User: The target is a DUF6596 domain-containing protein from Micrococcales, possibly just one domain of it: MLVAELLGDEPEAWGLAALLTFAQSRAPARASEPWPPIQEQDTALWDSRLIRQAEAFLHRAHRLGAPLGRFQLEAAIQSVHGDRKRTGRLDTGRLLQLYDGLIAVAPTQGAVAARAAVLAADK

The starting binder is this nanobody: QVQLVESGGGLVQPGGSLRLSCAASGSISSIKGMGWYRQAPGEQRESVASMTRGGNIKYADSVKGRFTISRDNAKNTVALQMNSLKPEDTAVYYCHAETWDDDQPDLYWGQGTQVTVSS

Predicted complex (target, then binder):
Amino acid sequence: MLVAELLGDEPEAWGLAALLTFAQSRAPARASEPWPPIQEQDTALWDSRLIRQAEAFLHRAHRLGAPLGRFQLEAAIQSVHGDRKRTGRLDTGRLLQLYDGLIAVAPTQGAVAARAAVLAADK
Amino acid sequence: QVQLVESGGGLVQPGGSLRLSCAASGSISSIKGMGWYRQAPGEQRESVASMTRGGNIKYADSVKGRFTISRDNAKNTVALQMNSLKPEDTAVYYCHAETWDDDQPDLYWGQGTQVTVSS
Repeated sequence: MLVAELLGDEPEAWGLAALLTFAQSRAPARASEPWPPIQEQDTALWDSRLIRQAEAFLHRAHRLGAPLGRFQLEAAIQSVHGDRKRTGRLDTGRLLQLYDGLIAVAPTQGAVAARAAVLAADK
Repeated sequence: QVQLVESGGGLVQPGGSLRLSCAASGSISSIKGMGWYRQAPGEQRESVASMTRGGNIKYADSVKGRFTISRDNAKNTVALQMNSLKPEDTAVYYCHAETWDDDQPDLYWGQGTQVTVSS
């Protein structure tokens, strides 16, 4: 609603908006205990409308410029996960490529651990 | 669905020059930007130079004035001319491409090419 007025020409601001919208799209899947990892969540519980909105925000970030920053990369990773709702499969090759980029820009222990988890699940 | 192949790395003395090349193939119409990252042993991968489809160029401060990124649209190739090389430029250099296919951005990396600057 006010997001477009606040974000303007800042690609990383649109990336953050996308990331938060992806997180909101999965809120129903987090209502159950225990809270399953994203790869095990029932995608029928994910809100497709919010997924499309998040991808639209990420598209606006891309139009404004390159290279991809931290929030854009985090959102792109969430977009790969969101694709599982449509396709039923997780493209781990794409995830690994995106995590390499994320770690190069923002090397956090969380990102390194998440990348390792993708590698382990792929085996 | 984009493949990147780097070439042009090697051993060079300080003050020397190298030219790296990266050829893109596959779904190349989706590429919105290309560029170069590098990674020295024990270090994080870092951006060196990037160029968008629209021609916007960015350089890391450490290479400004010494490195030049260019492209040949007819061959879907991006090049990095590296002049006045220093020992601290020693690293594996990775070509990368940022793509937008439908509503999904993706990032692709080449296999890397070694650049060694040593006496």

How does it sit?

Advisor: Mostly through CDR3. Numbering each chain sequentially, binder W100 lies against target L58, H59 and H62, P105 against target L58, H62 and A76, and L107 against target L73. Binder Q104 hydrogen-bonds to target S79, D83 and R94, and binder D106 forms a salt bridge with that arginine. Framework residues touch target A104 and P107. All structures and binding outcomes here come from modelling, with nothing measured.

User: What does P105E do in CDR3?

Advisor: Computed binding goes down. The proline rested on target L58, H62 and A76, while the glutamate design has no reliable pose. A charge probably suits this largely nonpolar patch poorly.

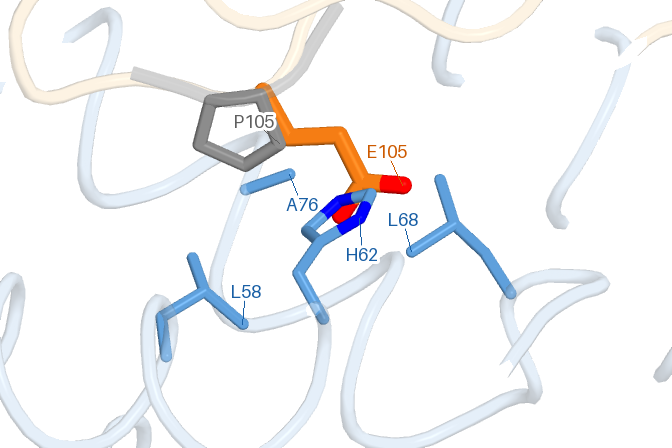
P105E overlaid on the earlier pose near target L58, H62 and A76, with the old side chain gray, the new one orange and target residues blue. These views use one predicted model apiece and draw its polar contacts as dashes; some don't hold up in repeat predictions, and the text doesn't count them.

User: And L107Q, further along the loop?

Advisor: It is predicted to bind worse. Leucine covered target L73, and with glutamine the binder cannot be placed with confidence. The spot likely needs a hydrophobic side chain.

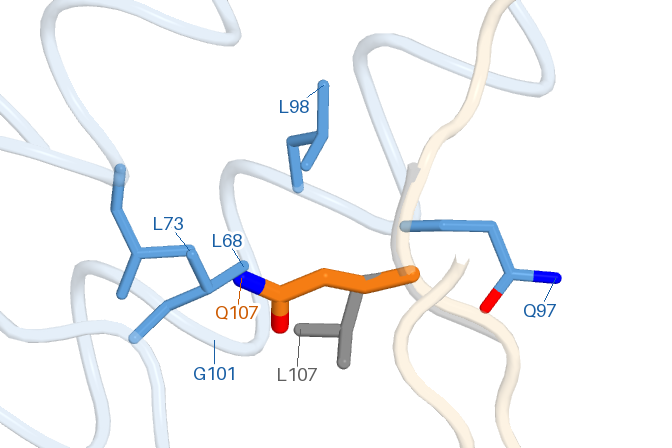
L107Q overlaid on the earlier pose near target L68, L73 and L98.

User: What about E98K/P105L, both in CDR3?

Advisor: This is a poorer predicted binder. E98 touched target P67 and L68 and hydrogen-bonded to the L68 backbone, while P105 sat by target A76. The new pose is too uncertain to read, and neither swap can be blamed alone.

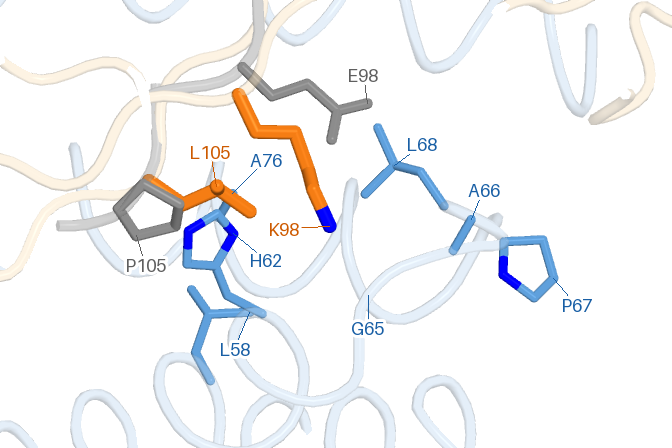
E98K/P105L with target H62, P67, L68 and A76.

User: What happens with K32N in CDR1?

Advisor: Computed binding goes up. Lysine had no lasting contact, whereas asparagine settles against target H62, and binder D103 gains a hydrogen bond to target H59. A short, neutral side chain may fit more easily beside these histidines. This design becomes the baseline.

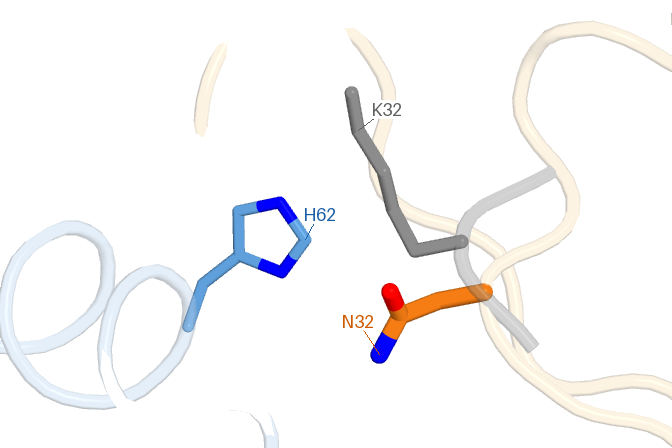
K32N beside target H62.

User: How does E98R fare?

Advisor: It is predicted to bind better. Arginine gives up glutamate's hydrogen bond to the target L68 backbone and lies along target H62, G65 and L68. The pose shifts, letting binder Y37 bond to that backbone instead and binder R45 pair backbones with target A104. The gain may come from this reseating as much as from charge. The baseline is now K32N/E98R.

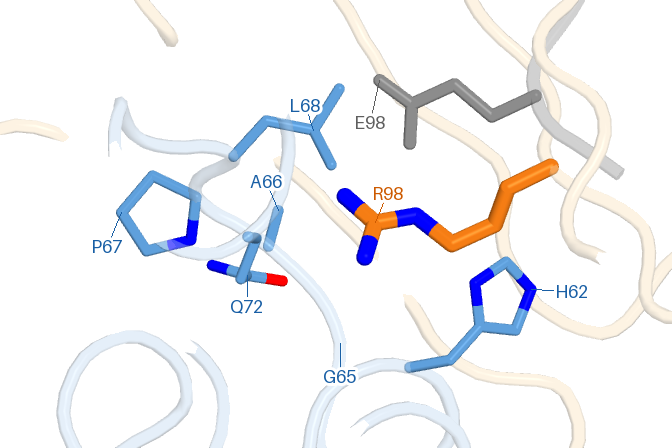
E98R with target H62, G65 and L68.

User: And Q104P in CDR3?

Advisor: Computed binding falls sharply. Glutamine hydrogen-bonded to target S79 and leaned on target D83 and R94, and proline leaves no dependable pose. It cannot make those bonds and may also distort the loop.

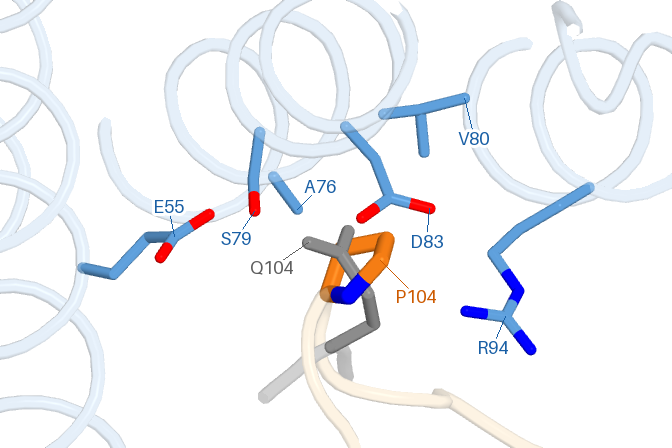
Q104P with target S79, D83 and R94.

User: What does T52I do in CDR2?

Advisor: It makes a poorer predicted binder. Threonine only grazed target R63, L64 and G65. Isoleucine presses on G65, but binder W100 loses its packing with target L58 and H62, so the new contact may cost more useful ones.

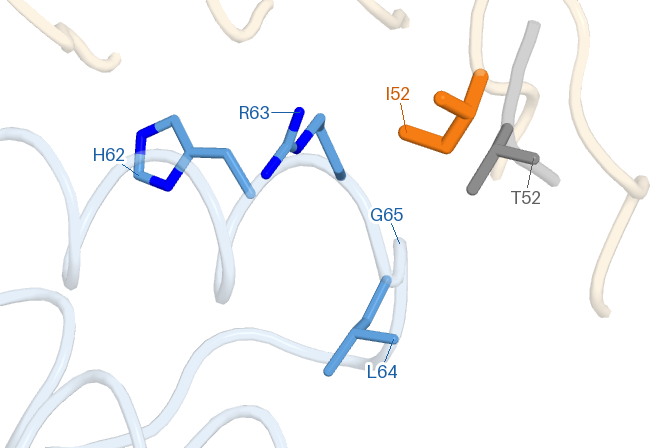
T52I with target R63, L64 and G65.

User: How about G33T in CDR1?

Advisor: That design is a better predicted binder. Glycine made no consistent contact, while threonine reaches target G65, plausibly filling a small gap. Binder Y37 and Q44 also engage target V105. The baseline becomes K32N/G33T/E98R.

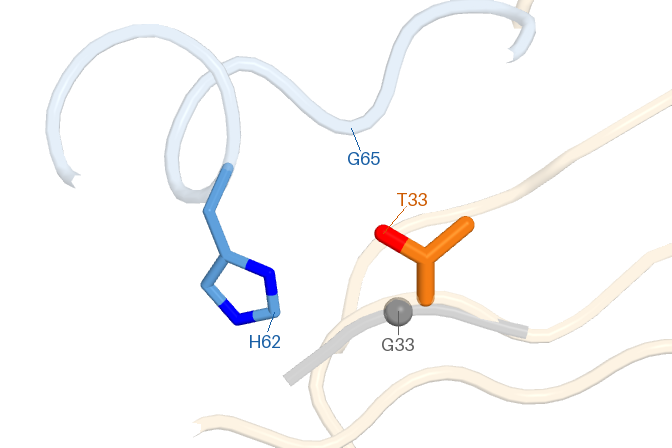
G33T with target H62 and G65.

User: And T99Y/D106G in CDR3?

Advisor: Computed binding is about the same. Tyrosine, like the threonine before it, only brushes target H62. Glycine gives up the salt bridge to target R94, which seems dispensable, though the swaps could offset each other. Neither is kept.

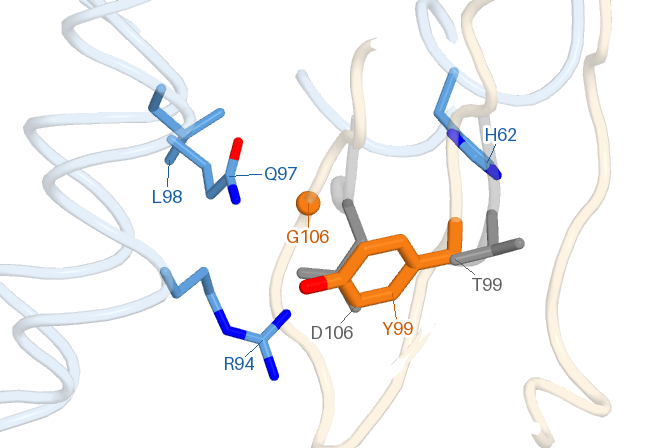
T99Y/D106G with target H62, R94 and L98.

User: What comes of P105T/L107Y?

Advisor: The pair is predicted to bind worse. Where proline touched target A76, threonine meets target L58 and hydrogen-bonds to target H62. Tyrosine spreads over target L68, L73, A76 and L98 but lacks leucine's backbone bond to target Q97. The framework's contacts through Y37 and Q44 to target V105 also go. The cost cannot be assigned to either swap.

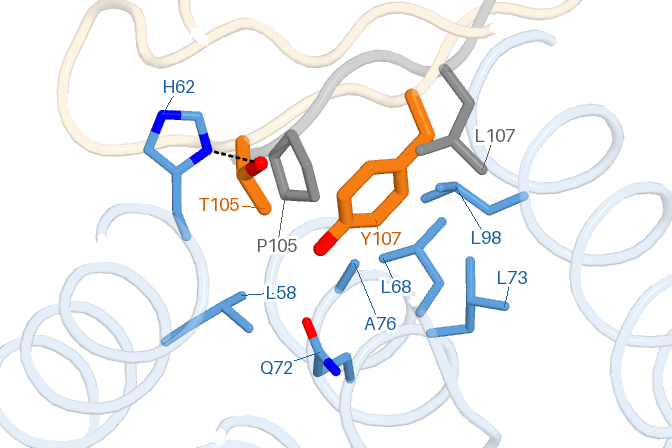
P105T/L107Y with target L58, H62, L73, A76 and L98.

User: What about T99S?

Advisor: Predicted binding hardly moves. Both side chains merely skim target H62, so the lost methyl group probably did little. The baseline stands.

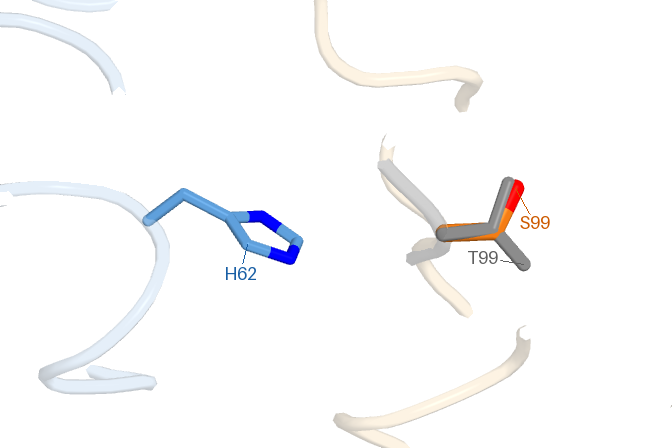
T99S beside target H62.

User: And D103R/P105L in CDR3?

Advisor: Computed binding goes up. Aspartate sat near the like charge of target E55, and arginine forms a salt bridge with it, despite having target R52 and R86 nearby. Leucine keeps proline's contact with target A76 and adds target H62, while binder D102 gains a salt bridge to target R86. Relieving the repulsion is a plausible cause, but neither swap is tested alone. Both join the baseline.

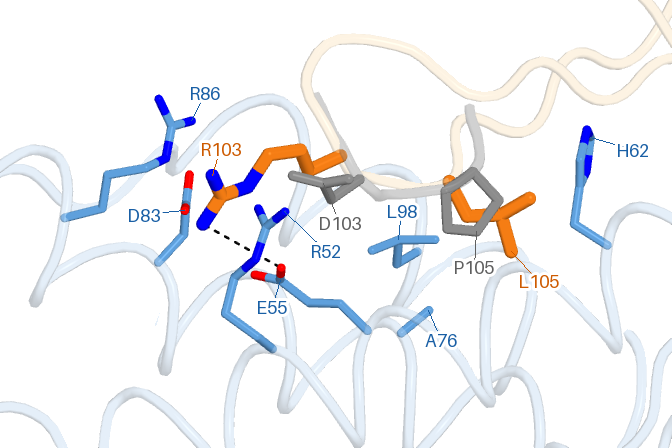
D103R/P105L with target R52, E55, H62, A76 and R86.

User: How does D106Y do?

Advisor: Computed binding stays roughly level. Aspartate had a salt bridge to target R94 and a hydrogen bond to target Q97. Tyrosine instead rests on R94 and hydrogen-bonds to it, apparently an even trade. The baseline keeps aspartate.

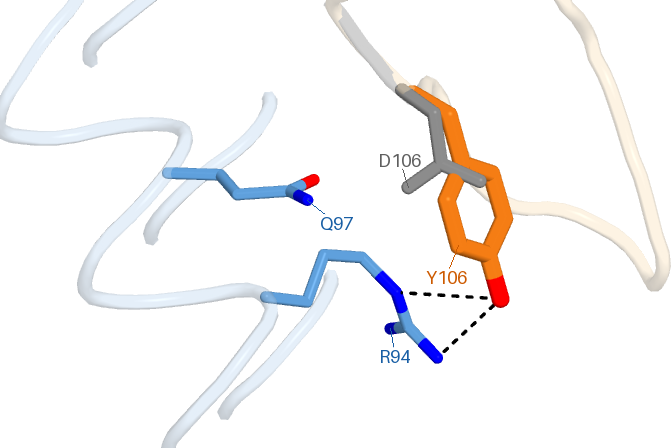
D106Y with target R94 and Q97.

User: What does W100N do in CDR3?

Advisor: It is predicted to bind far worse. Tryptophan spanned target L58, H59 and H62. Asparagine hydrogen-bonds to H59 and touches H62 but leaves L58, suggesting that a polar bond cannot replace the broad ring.

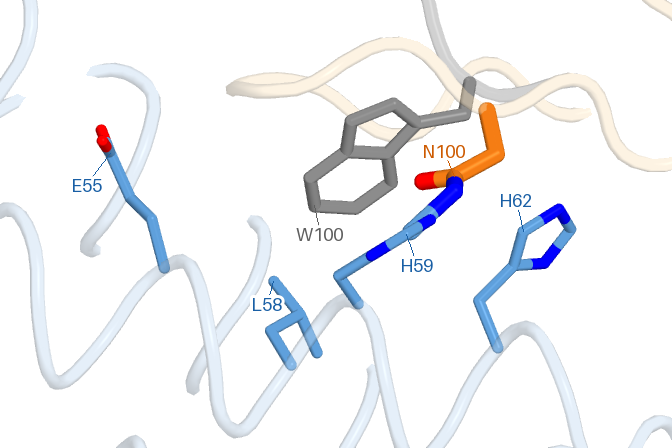
W100N with target L58, H59 and H62.

User: And D106T?

Advisor: The prediction is essentially unchanged. Threonine hydrogen-bonds to target R94 in place of the salt bridge and rests on target Q97, so charge again looks optional here. The baseline stays.

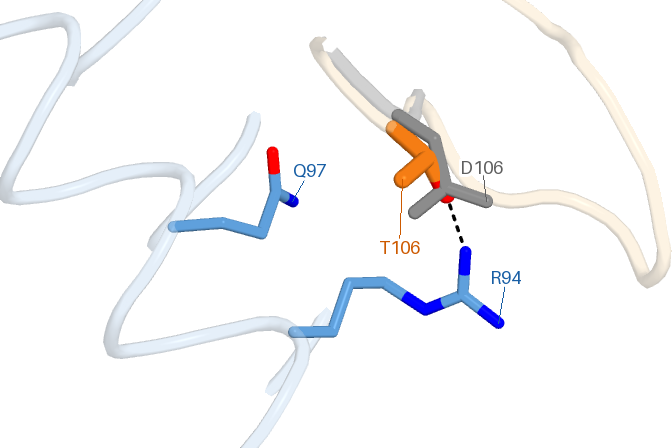
D106T with target R94 and Q97.

User: What happens with L107D?

Advisor: The design is a much poorer predicted binder. Leucine nestled among target L68, L73 and L98. Aspartate holds no stable contact and the binder adopts a different pose, probably because burying a charge among leucines is costly.

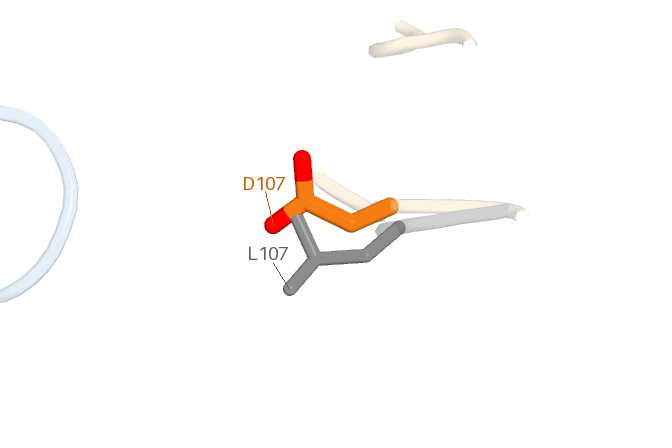
L107D with the old binder laid onto the new pose, and no target residue close enough to draw.

User: How about N56T in CDR2?

Advisor: Computed binding is much as before. Asparagine's hydrogen bond to the target L64 backbone disappears, and threonine finds no regular partner, while binder K58 picks up target A66. That bond seems to matter little, and the swap is not kept.

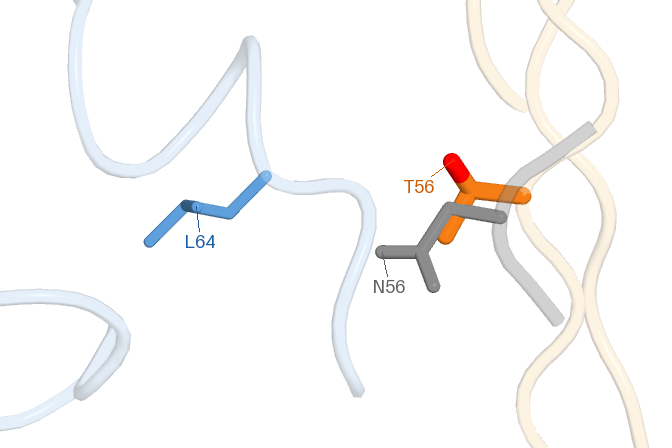
N56T beside target L64.

User: Which design is best overall?

Advisor: K32N/G33T/E98R/D103R/P105L, which has a confidently modelled interface and is predicted to bind far better than the start.

Its sequence is: QVQLVESGGGLVQPGGSLRLSCAASGSISSINTMGWYRQAPGEQRESVASMTRGGNIKYADSVKGRFTISRDNAKNTVALQMNSLKPEDTAVYYCHARTWDDRQLDLYWGQGTQVTVSS

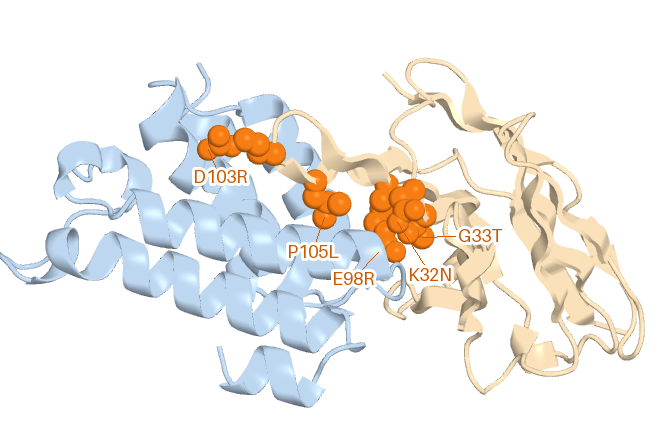
The final complex, with the target pale blue, the binder pale orange and side chains that differ from the start as orange spheres.

User: What does this target want from a binder?

Advisor: The predictions favor an interface carried by CDR3, with a broad aromatic at W100 over target L58, H59 and H62, a hydrophobic L107 among target L68, L73 and L98, and a hydrogen-bonding Q104 by target S79. They also favor arginine at binder 98 along the target's G65 to L68 loop, and compact polar residues at binder 32 and 33 against target H62 and G65. Arginine at binder 103, facing target E55, and leucine at 105, by target A76, are supported only as a pair.

Binder positions 56, 99 and 106 tolerate the swaps tried. The predictions argue against a small polar residue at 100, proline at 104, glutamate at 105, glutamine or aspartate at 107, and isoleucine at 52.